# Interface mutations in a nanobody designed against Salmolysin

Target, Salmolysin: MLNEKFDRYSFILDQTAKKVKQFAQSSFAEQGFDVTVDQWSVLKTLYETDELSQKELARRCGKDQPTLTRIVDLLLKKGLAERVVSESDRRTLYLHLTPVGKQKVESLSPIVTQIRMKAWEQLTEEDFAHFTRILSKIYNNLNV

Starting nanobody (numbered sequentially along the chain): EVQLVESGGGLVQAGGSLRLSCVASGINLELNVMAWYRQPPGNERDWVATIARGITAYADSVKGRFTVSRDNAKNTLYLQMNSLEPEDTATYYCWDNAHKIWGQGTLVTVSS

Co-folded model of the target and the binder:
Amino acid sequence: MLNEKFDRYSFILDQTAKKVKQFAQSSFAEQGFDVTVDQWSVLKTLYETDELSQKELARRCGKDQPTLTRIVDLLLKKGLAERVVSESDRRTLYLHLTPVGKQKVESLSPIVTQIRMKAWEQLTEEDFAHFTRILSKIYNNLNV
Amino acid sequence: EVQLVESGGGLVQAGGSLRLSCVASGINLELNVMAWYRQPPGNERDWVATIARGITAYADSVKGRFTVSRDNAKNTLYLQMNSLEPEDTATYYCWDNAHKIWGQGTLVTVSS
Repeated sequence: MLNEKFDRYSFILDQTAKKVKQFAQSSFAEQGFDVTVDQWSVLKTLYETDELSQKELARRCGKDQPTLTRIVDLLLKKGLAERVVSESDRRTLYLHLTPVGKQKVESLSPIVTQIRMKAWEQLTEEDFAHFTRILSKIYNNLNV
Repeated sequence: EVQLVESGGGLVQAGGSLRLSCVASGINLELNVMAWYRQPPGNERDWVATIARGITAYADSVKGRFTVSRDNAKNTLYLQMNSLEPEDTATYYCWDNAHKIWGQGTLVTVSS
């Protein structure tokens, strides 16, 4: 009984997360975005935290180093991000958004918000509070 | 070569209306995410509105007064500005998100 419910709960969690990401990616393409959901996640993280090492950026985005490196290289090629030498740690190259990268985040964020809100339709603030509490508990129960 | 040319600016009294145009060449505006920005005198450029293929968004300061649209046949982006206020005085720029280019701007002056 408990083992069977556990499998169902794990399936629902996994499938819901995948569907949310698939919907966002499909919506980005449909709206004419020239960035993927993964590239957007990195851009938004850099926008919210002005300067990060590539290692710290990978950790915050929940991505392995090779995956993040590929995304960063694409953002550099697009002129949306750049590497700089940190004033406090001159042996470390840090990443930040170019002025164009900041403009891209600013102009796209309101559209991305409307896309993401679709999944949350007809949910209440109480639902959001419960969702946050439950997911935080699950997250904090695990070490990876 | 990609170019954006804004027009339609001018002097208008508070409460009035203007329609700005941004004519594109070298790109198809229908396929691109486009935005309007404005730069008030002596200030930084501020985001005003974004139009994607099916979704639009507006800065809070202009919501309900400004409408962004496009005419695919004319390859032209529009900004309809109603109920203009002196605080709307700025040079208005259209922006192509994918090609990262600006037009040269069109000046809007709203007198009190």

Every structure and binding outcome described here was computed rather than measured.

## 1. Mutant A57L/N97T

With the starting design as reference, predicted affinity following A57L and N97T decreased sharply. The binder's Ala57, in CDR2, had rested against target Pro110. Its Asn97, in CDR3, had hydrogen-bonded to target Lys104 and Ser107 and lain against Leu108. The mutant could not be placed reliably on the target, so neither its contacts nor the responsible mutation could be identified.

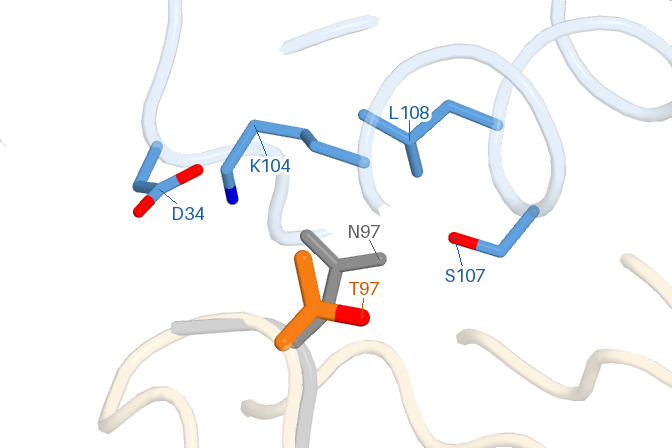
N97T superimposed on the starting pose, with the old side chain gray, the new one orange, and target Asp34, Lys104, Ser107 and Leu108 blue. Throughout, dashed lines are the polar contacts of just the one model drawn; the description keeps to bonds found in a majority of the models.

## 2. Mutant A57N/N97M

According to the model, A57N with N97M likely diminished binding greatly. Asparagine put a larger, polar group where the binder's alanine had met target Pro110, while methionine removed the amide available to target Lys104 and Ser107. Either might have been disruptive, but no dependable pose emerged to distinguish them.

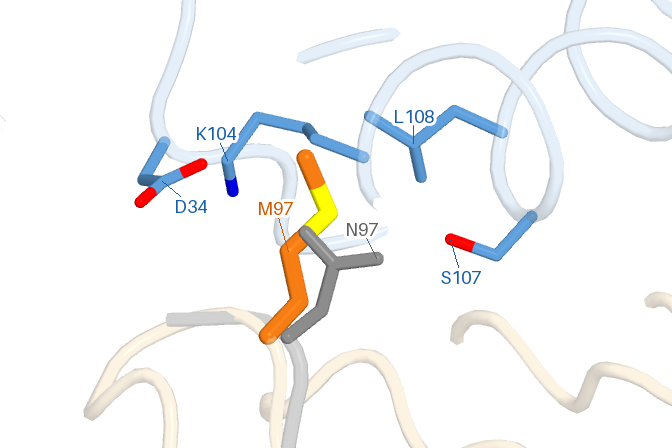
N97M superimposed on the starting pose, near target Asp34, Lys104, Ser107 and Leu108.

## 3. Mutant V33A/R53H

V33A with R53H was a large predicted loss for binding. The binder's Val33, in CDR1, had packed against the hydrophobic target residues Phe33 and Leu108, which alanine would be expected to cover less well. Its Arg53, in CDR2, had lain along target Gln31 and Gly32, hydrogen-bonding to Gln31 through its own backbone. The mutant's placement was too uncertain to show which change mattered.

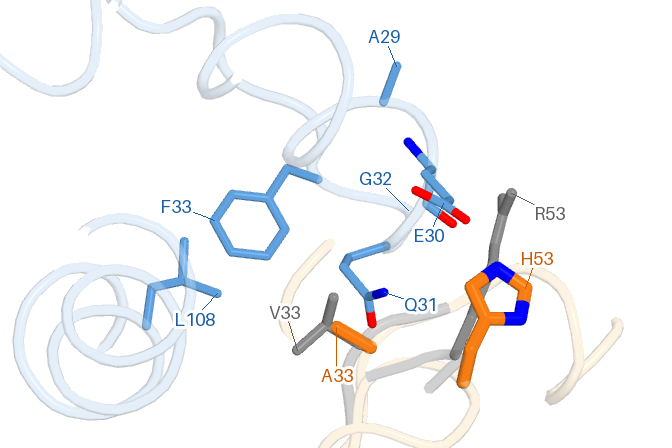
V33A and R53H superimposed on the starting pose, near target Glu30, Gln31, Gly32, Phe33 and Leu108.

## 4. Mutant A52G

In summary, A52G was a major predicted setback. The binder's Ala52, in CDR2, had packed against target Gln31, whereas glycine only grazed Gln31 and Ile111. The binder's Gly54 and Ile55 lost their backbone hydrogen bonds to Gln31, and its Arg53 left target Gly32 while gaining a bond to the backbone of Glu30. The alanine methyl group therefore appeared to hold the loop in shape around the target's glutamine.

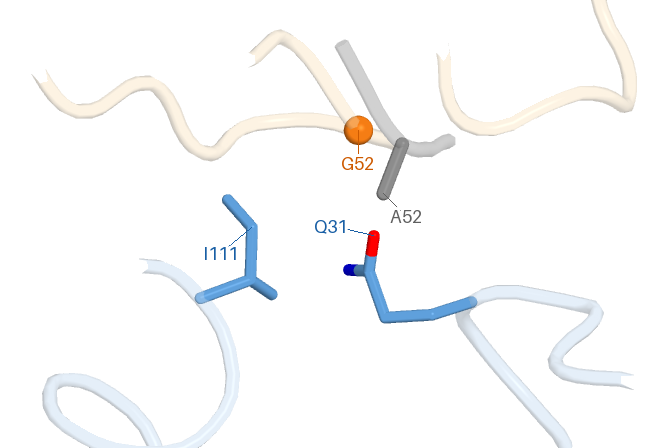
A52G beside target Gln31 and Ile111.

## 5. Mutant G54D

Relative to the current lead, still the starting design, predicted affinity was maintained following G54D. Aspartate kept this CDR2 position's backbone hydrogen bond to target Gln31, but brought a negative charge close to target Glu30. The binder's Arg53 gained a backbone-to-backbone bond with Gln31 and lost contact with target Gly32. Preserving the bonds to Gln31 may have mattered more than the nearby like charge.

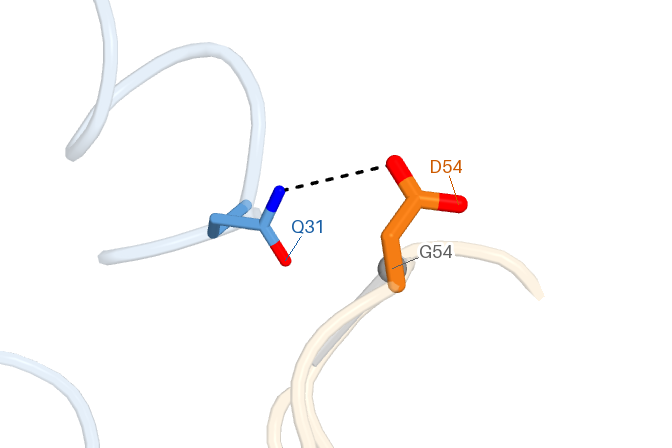
G54D beside target Gln31.

## 6. Mutant A57L/K100I

The model indicated that A57L with K100I likely weakened binding substantially. The binder's Leu57 reached beyond target Pro110 to Ile111 and Gln114. In CDR3, Lys100 had touched target Val100 and hydrogen-bonded to the backbone of Lys78; isoleucine kept the former contact and exchanged the latter for packing on target Leu80.

Elsewhere, the binder's Thr56 lost its backbone bond to target Gln114, its Thr50 stopped packing on Ser107, and its Trp95 traded contact with Val100 for a bond to Ser107. Leucine may have displaced CDR2, although its effect was not isolated.

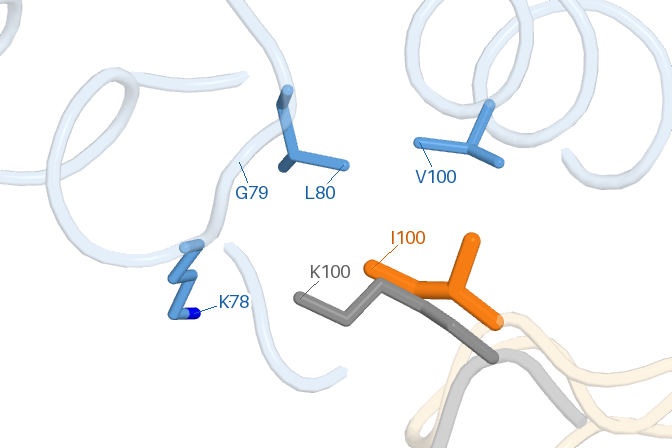
K100I beside target Lys78, Gly79, Leu80 and Val100.

## 7. Mutant A57L/K100R

A57L with K100R was computed to be a severe loss for binding. Arginine retained the positive charge of the binder's Lys100 and could in principle have bonded to the backbone of target Lys78, but the complex was not modelled with confidence. The recurrence of Leu57 in poor mutants cast suspicion on added bulk beside target Pro110, without clearing arginine.

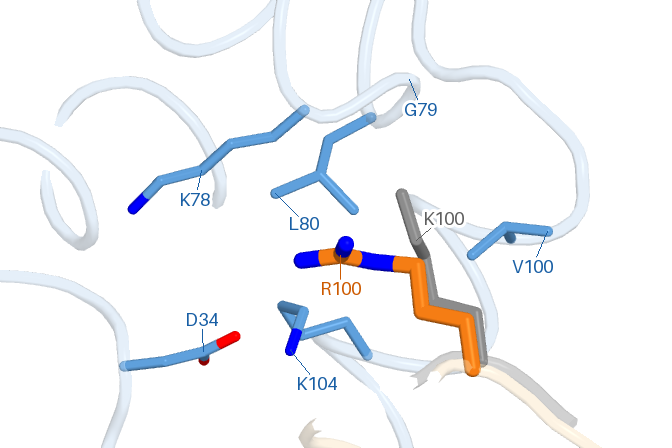
K100R superimposed on the starting pose, near target Lys78, Gly79, Leu80, Val100 and Lys104.

## 8. Mutant T56G

The overall prediction for T56G was a setback. Like the binder's Thr56 in CDR2, glycine hydrogen-bonded through its backbone to target Gln114, so the contacts did not explain the decline. One possibility was that the more flexible glycine made the loop costlier to order on binding.

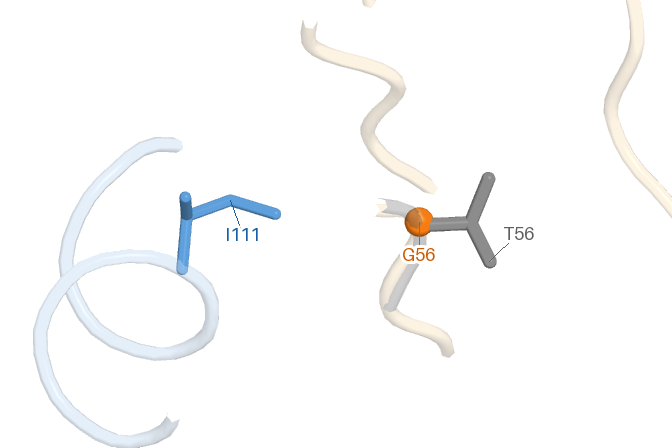
T56G near target Ile111.

## 9. Mutant K100N

Compared with the current lead, predicted affinity following K100N increased. The binder's Asn100 still packed on target Val100, although the lysine's bond to the backbone of target Lys78 was gone. The binder's Trp95 shifted from target Val100 to Ser107, while its Asn97 and Trp102 lost packing on target Leu108 and Gln103, respectively.

These mostly lost contacts did not account for the gain. Removing a positive charge near target Lys78 and Lys104 may have relieved repulsion. K100N was carried forward in the new lead.

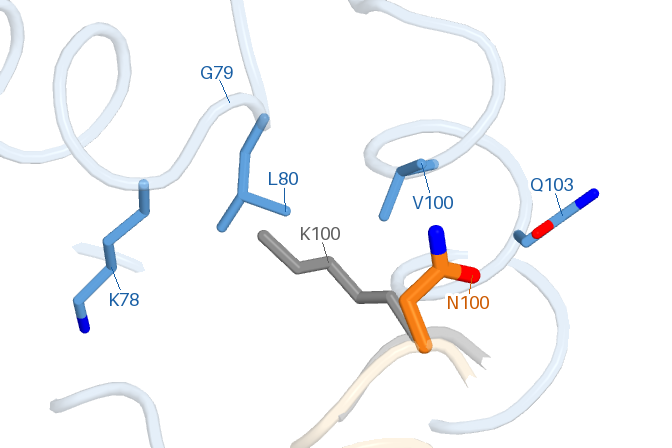
K100N beside target Lys78, Gly79, Leu80, Val100 and Gln103.

## 10. Mutant I55L/N97V

By the model's account, adding I55L and N97V likely enhanced binding. In CDR2, the binder's Leu55 kept the isoleucine's backbone bond to target Gln31 and its packing on Gln31, Ile111 and Ile115, but no longer touched Gln114. In CDR3, Val97 replaced the asparagine's hydrogen bonds to target Lys104 and Ser107 with packing against Lys104 and Leu108. The binder's Val33 also gained contact with target Gly32 and its Ala98 with Asp34, while its Trp95 moved from Ser107 to Lys104.

Valine plausibly suited the nonpolar surface offered by the target's leucine and the hydrocarbon stem of its lysine, but neither mutation could be credited alone. Both joined K100N in the current lead.

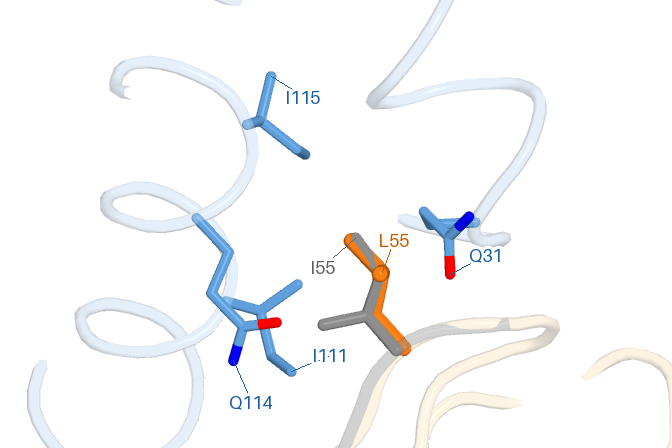
I55L beside target Gln31, Ile111, Gln114 and Ile115.

## 11. Mutant T50G/N100T

T50G with N100T was a predicted loss for binding. The binder's Thr50, in CDR2, had hydrogen-bonded to the backbone of target Ser107 and packed on Ser107 and Ile111; glycine made no persistent contact. Its Thr100 touched target Val100 just as asparagine had. Neighbouring contacts rearranged, with the binder's Tyr37 and Trp95 picking up target Ser107 and its Ala52 replacing Ala57 against Ile111. Removal of Thr50 seemed the likelier cause, though it was not tested separately.

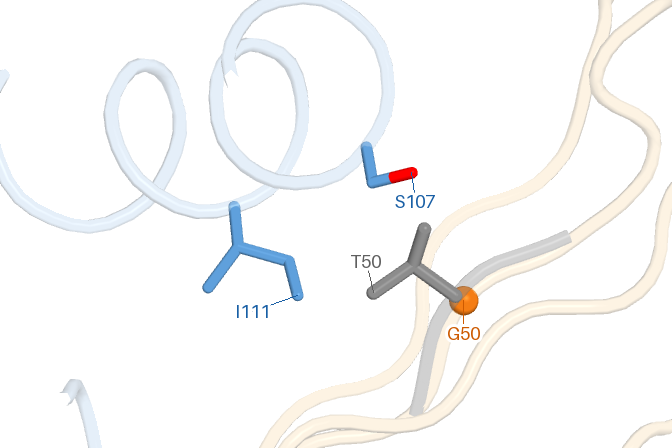
T50G beside target Ser107 and Ile111.

## 12. Mutant T56M/A98K

Taken together, T56M and A98K were a neutral change in the prediction. The binder's Met56 retained the backbone bond to target Gln114. Its Lys98, in CDR3, touched target Asp34 as alanine had, with no salt bridge evident despite the opposite charges. The binder's Val33 and Arg53 both lost contact with target Gly32. Considered alongside T56G, this suggested that position 56 benefited from having a side chain, but not specifically threonine.

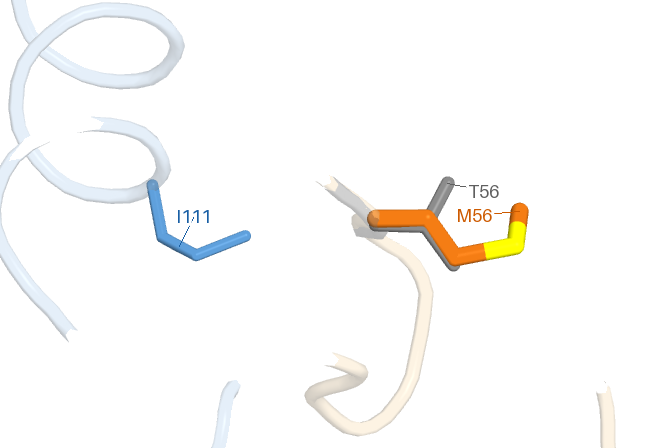
T56M near target Ile111.

## 13. Mutant A98T

Against the current lead, modelled affinity was maintained following A98T. The binder's Thr98 packed on target Asp34 without forming a new hydrogen bond, and its Val33 lost contact with target Gly32. Position 98 thus appeared tolerant of different side chains.

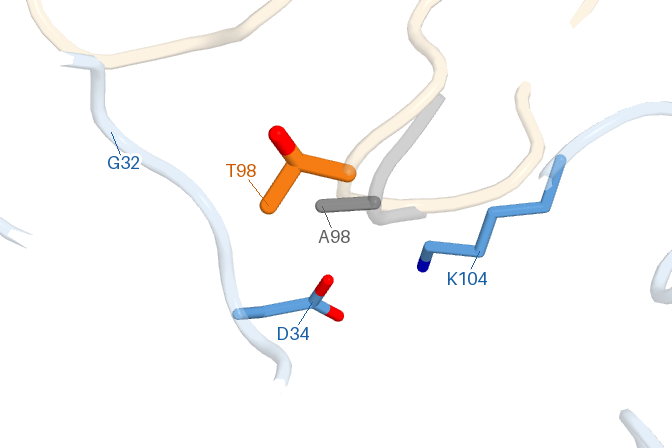
A98T beside target Gly32, Asp34 and Lys104.

## 14. Mutant W95H

The model suggested that W95H likely had little effect on binding. The binder's Trp95, in CDR3, had packed on target Gln103 and Lys104, whereas the smaller histidine merely brushed Ser107. In the binder's framework, Tyr37 switched a hydrogen bond from target Glu106 to Ser107, and Trp47 lost contact with both. The binder's Val97 gained packing on Ser107. These adjustments may have compensated for the smaller ring, and the lead retained tryptophan.

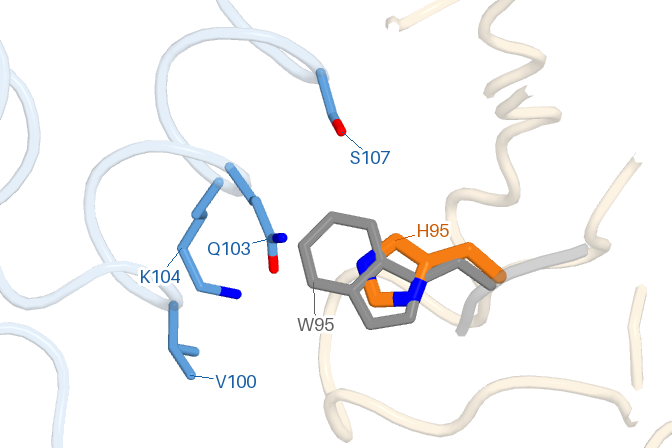
W95H beside target Val100, Gln103, Lys104 and Ser107.

## 15. Mutant L31Y/A57L

L31Y with A57L was a large loss for predicted binding. In CDR1, the binder's Tyr31, like the leucine before it, scarcely reached target Gly32. Its Leu57 contacted target Pro110 and Ile111, as alanine did in the lead. However, the binder's Thr56 again lost its bond to target Gln114, its Leu55 slid from Ile115 to Gln114, and its Val33 left Leu108; a new bond from binder Tyr37 to target Ser107 evidently did not compensate. Crowding by Leu57 would fit every mutant that contained it, although it was never tested alone.

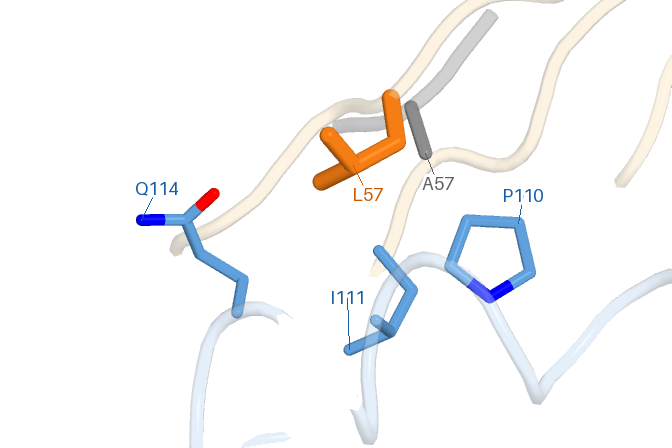
A57L beside target Pro110, Ile111 and Gln114.

## The final design and the preferences of the target

The best design carried I55L, N97V and K100N. Its interface was modelled with confidence, and it was predicted to bind better than the starting nanobody.

Final sequence: EVQLVESGGGLVQAGGSLRLSCVASGINLELNVMAWYRQPPGNERDWVATIARGLTAYADSVKGRFTVSRDNAKNTLYLQMNSLEPEDTATYYCWDVAHNIWGQGTLVTVSS

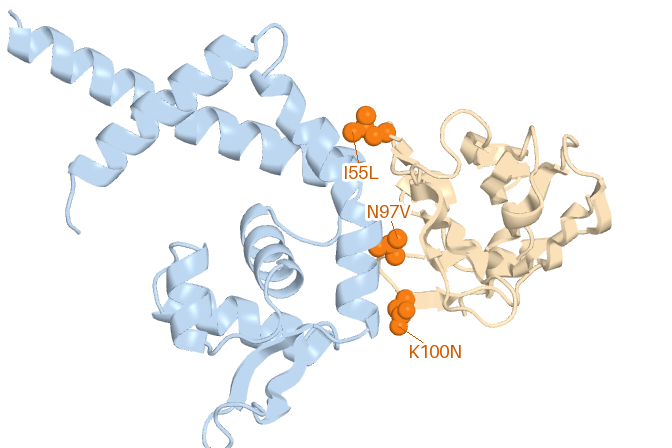
The final complex, with the target pale blue, the binder pale orange, and side chains that differ from the start as orange spheres.

The predictions favored a binder whose CDR2 backbone, at positions 53 to 56, hydrogen-bonded to target Gln31 and Gln114, with alanine at 52 apparently supporting the loop. Along the target helix from Val100 to Ile115, the best design used Thr50 to bond and pack at Ser107, a small Ala57 against Pro110 and Ile111, and Leu55 against Ile111 and Ile115. Its Val33 and Val97 supplied compact nonpolar contacts around target Leu108, while framework Tyr37 and Trp47, never varied, lay along the same helix. Beside target Val100, neutral asparagine was favored over lysine at binder position 100.

Binder positions 54, 95 and 98 tolerated the substitutions tried without predicted gain, as did position 56 with methionine. The predictions argued against glycine at 52 or 56 and, on the evidence of paired mutations only, against removing Thr50, combining V33A with R53H, or enlarging Ala57.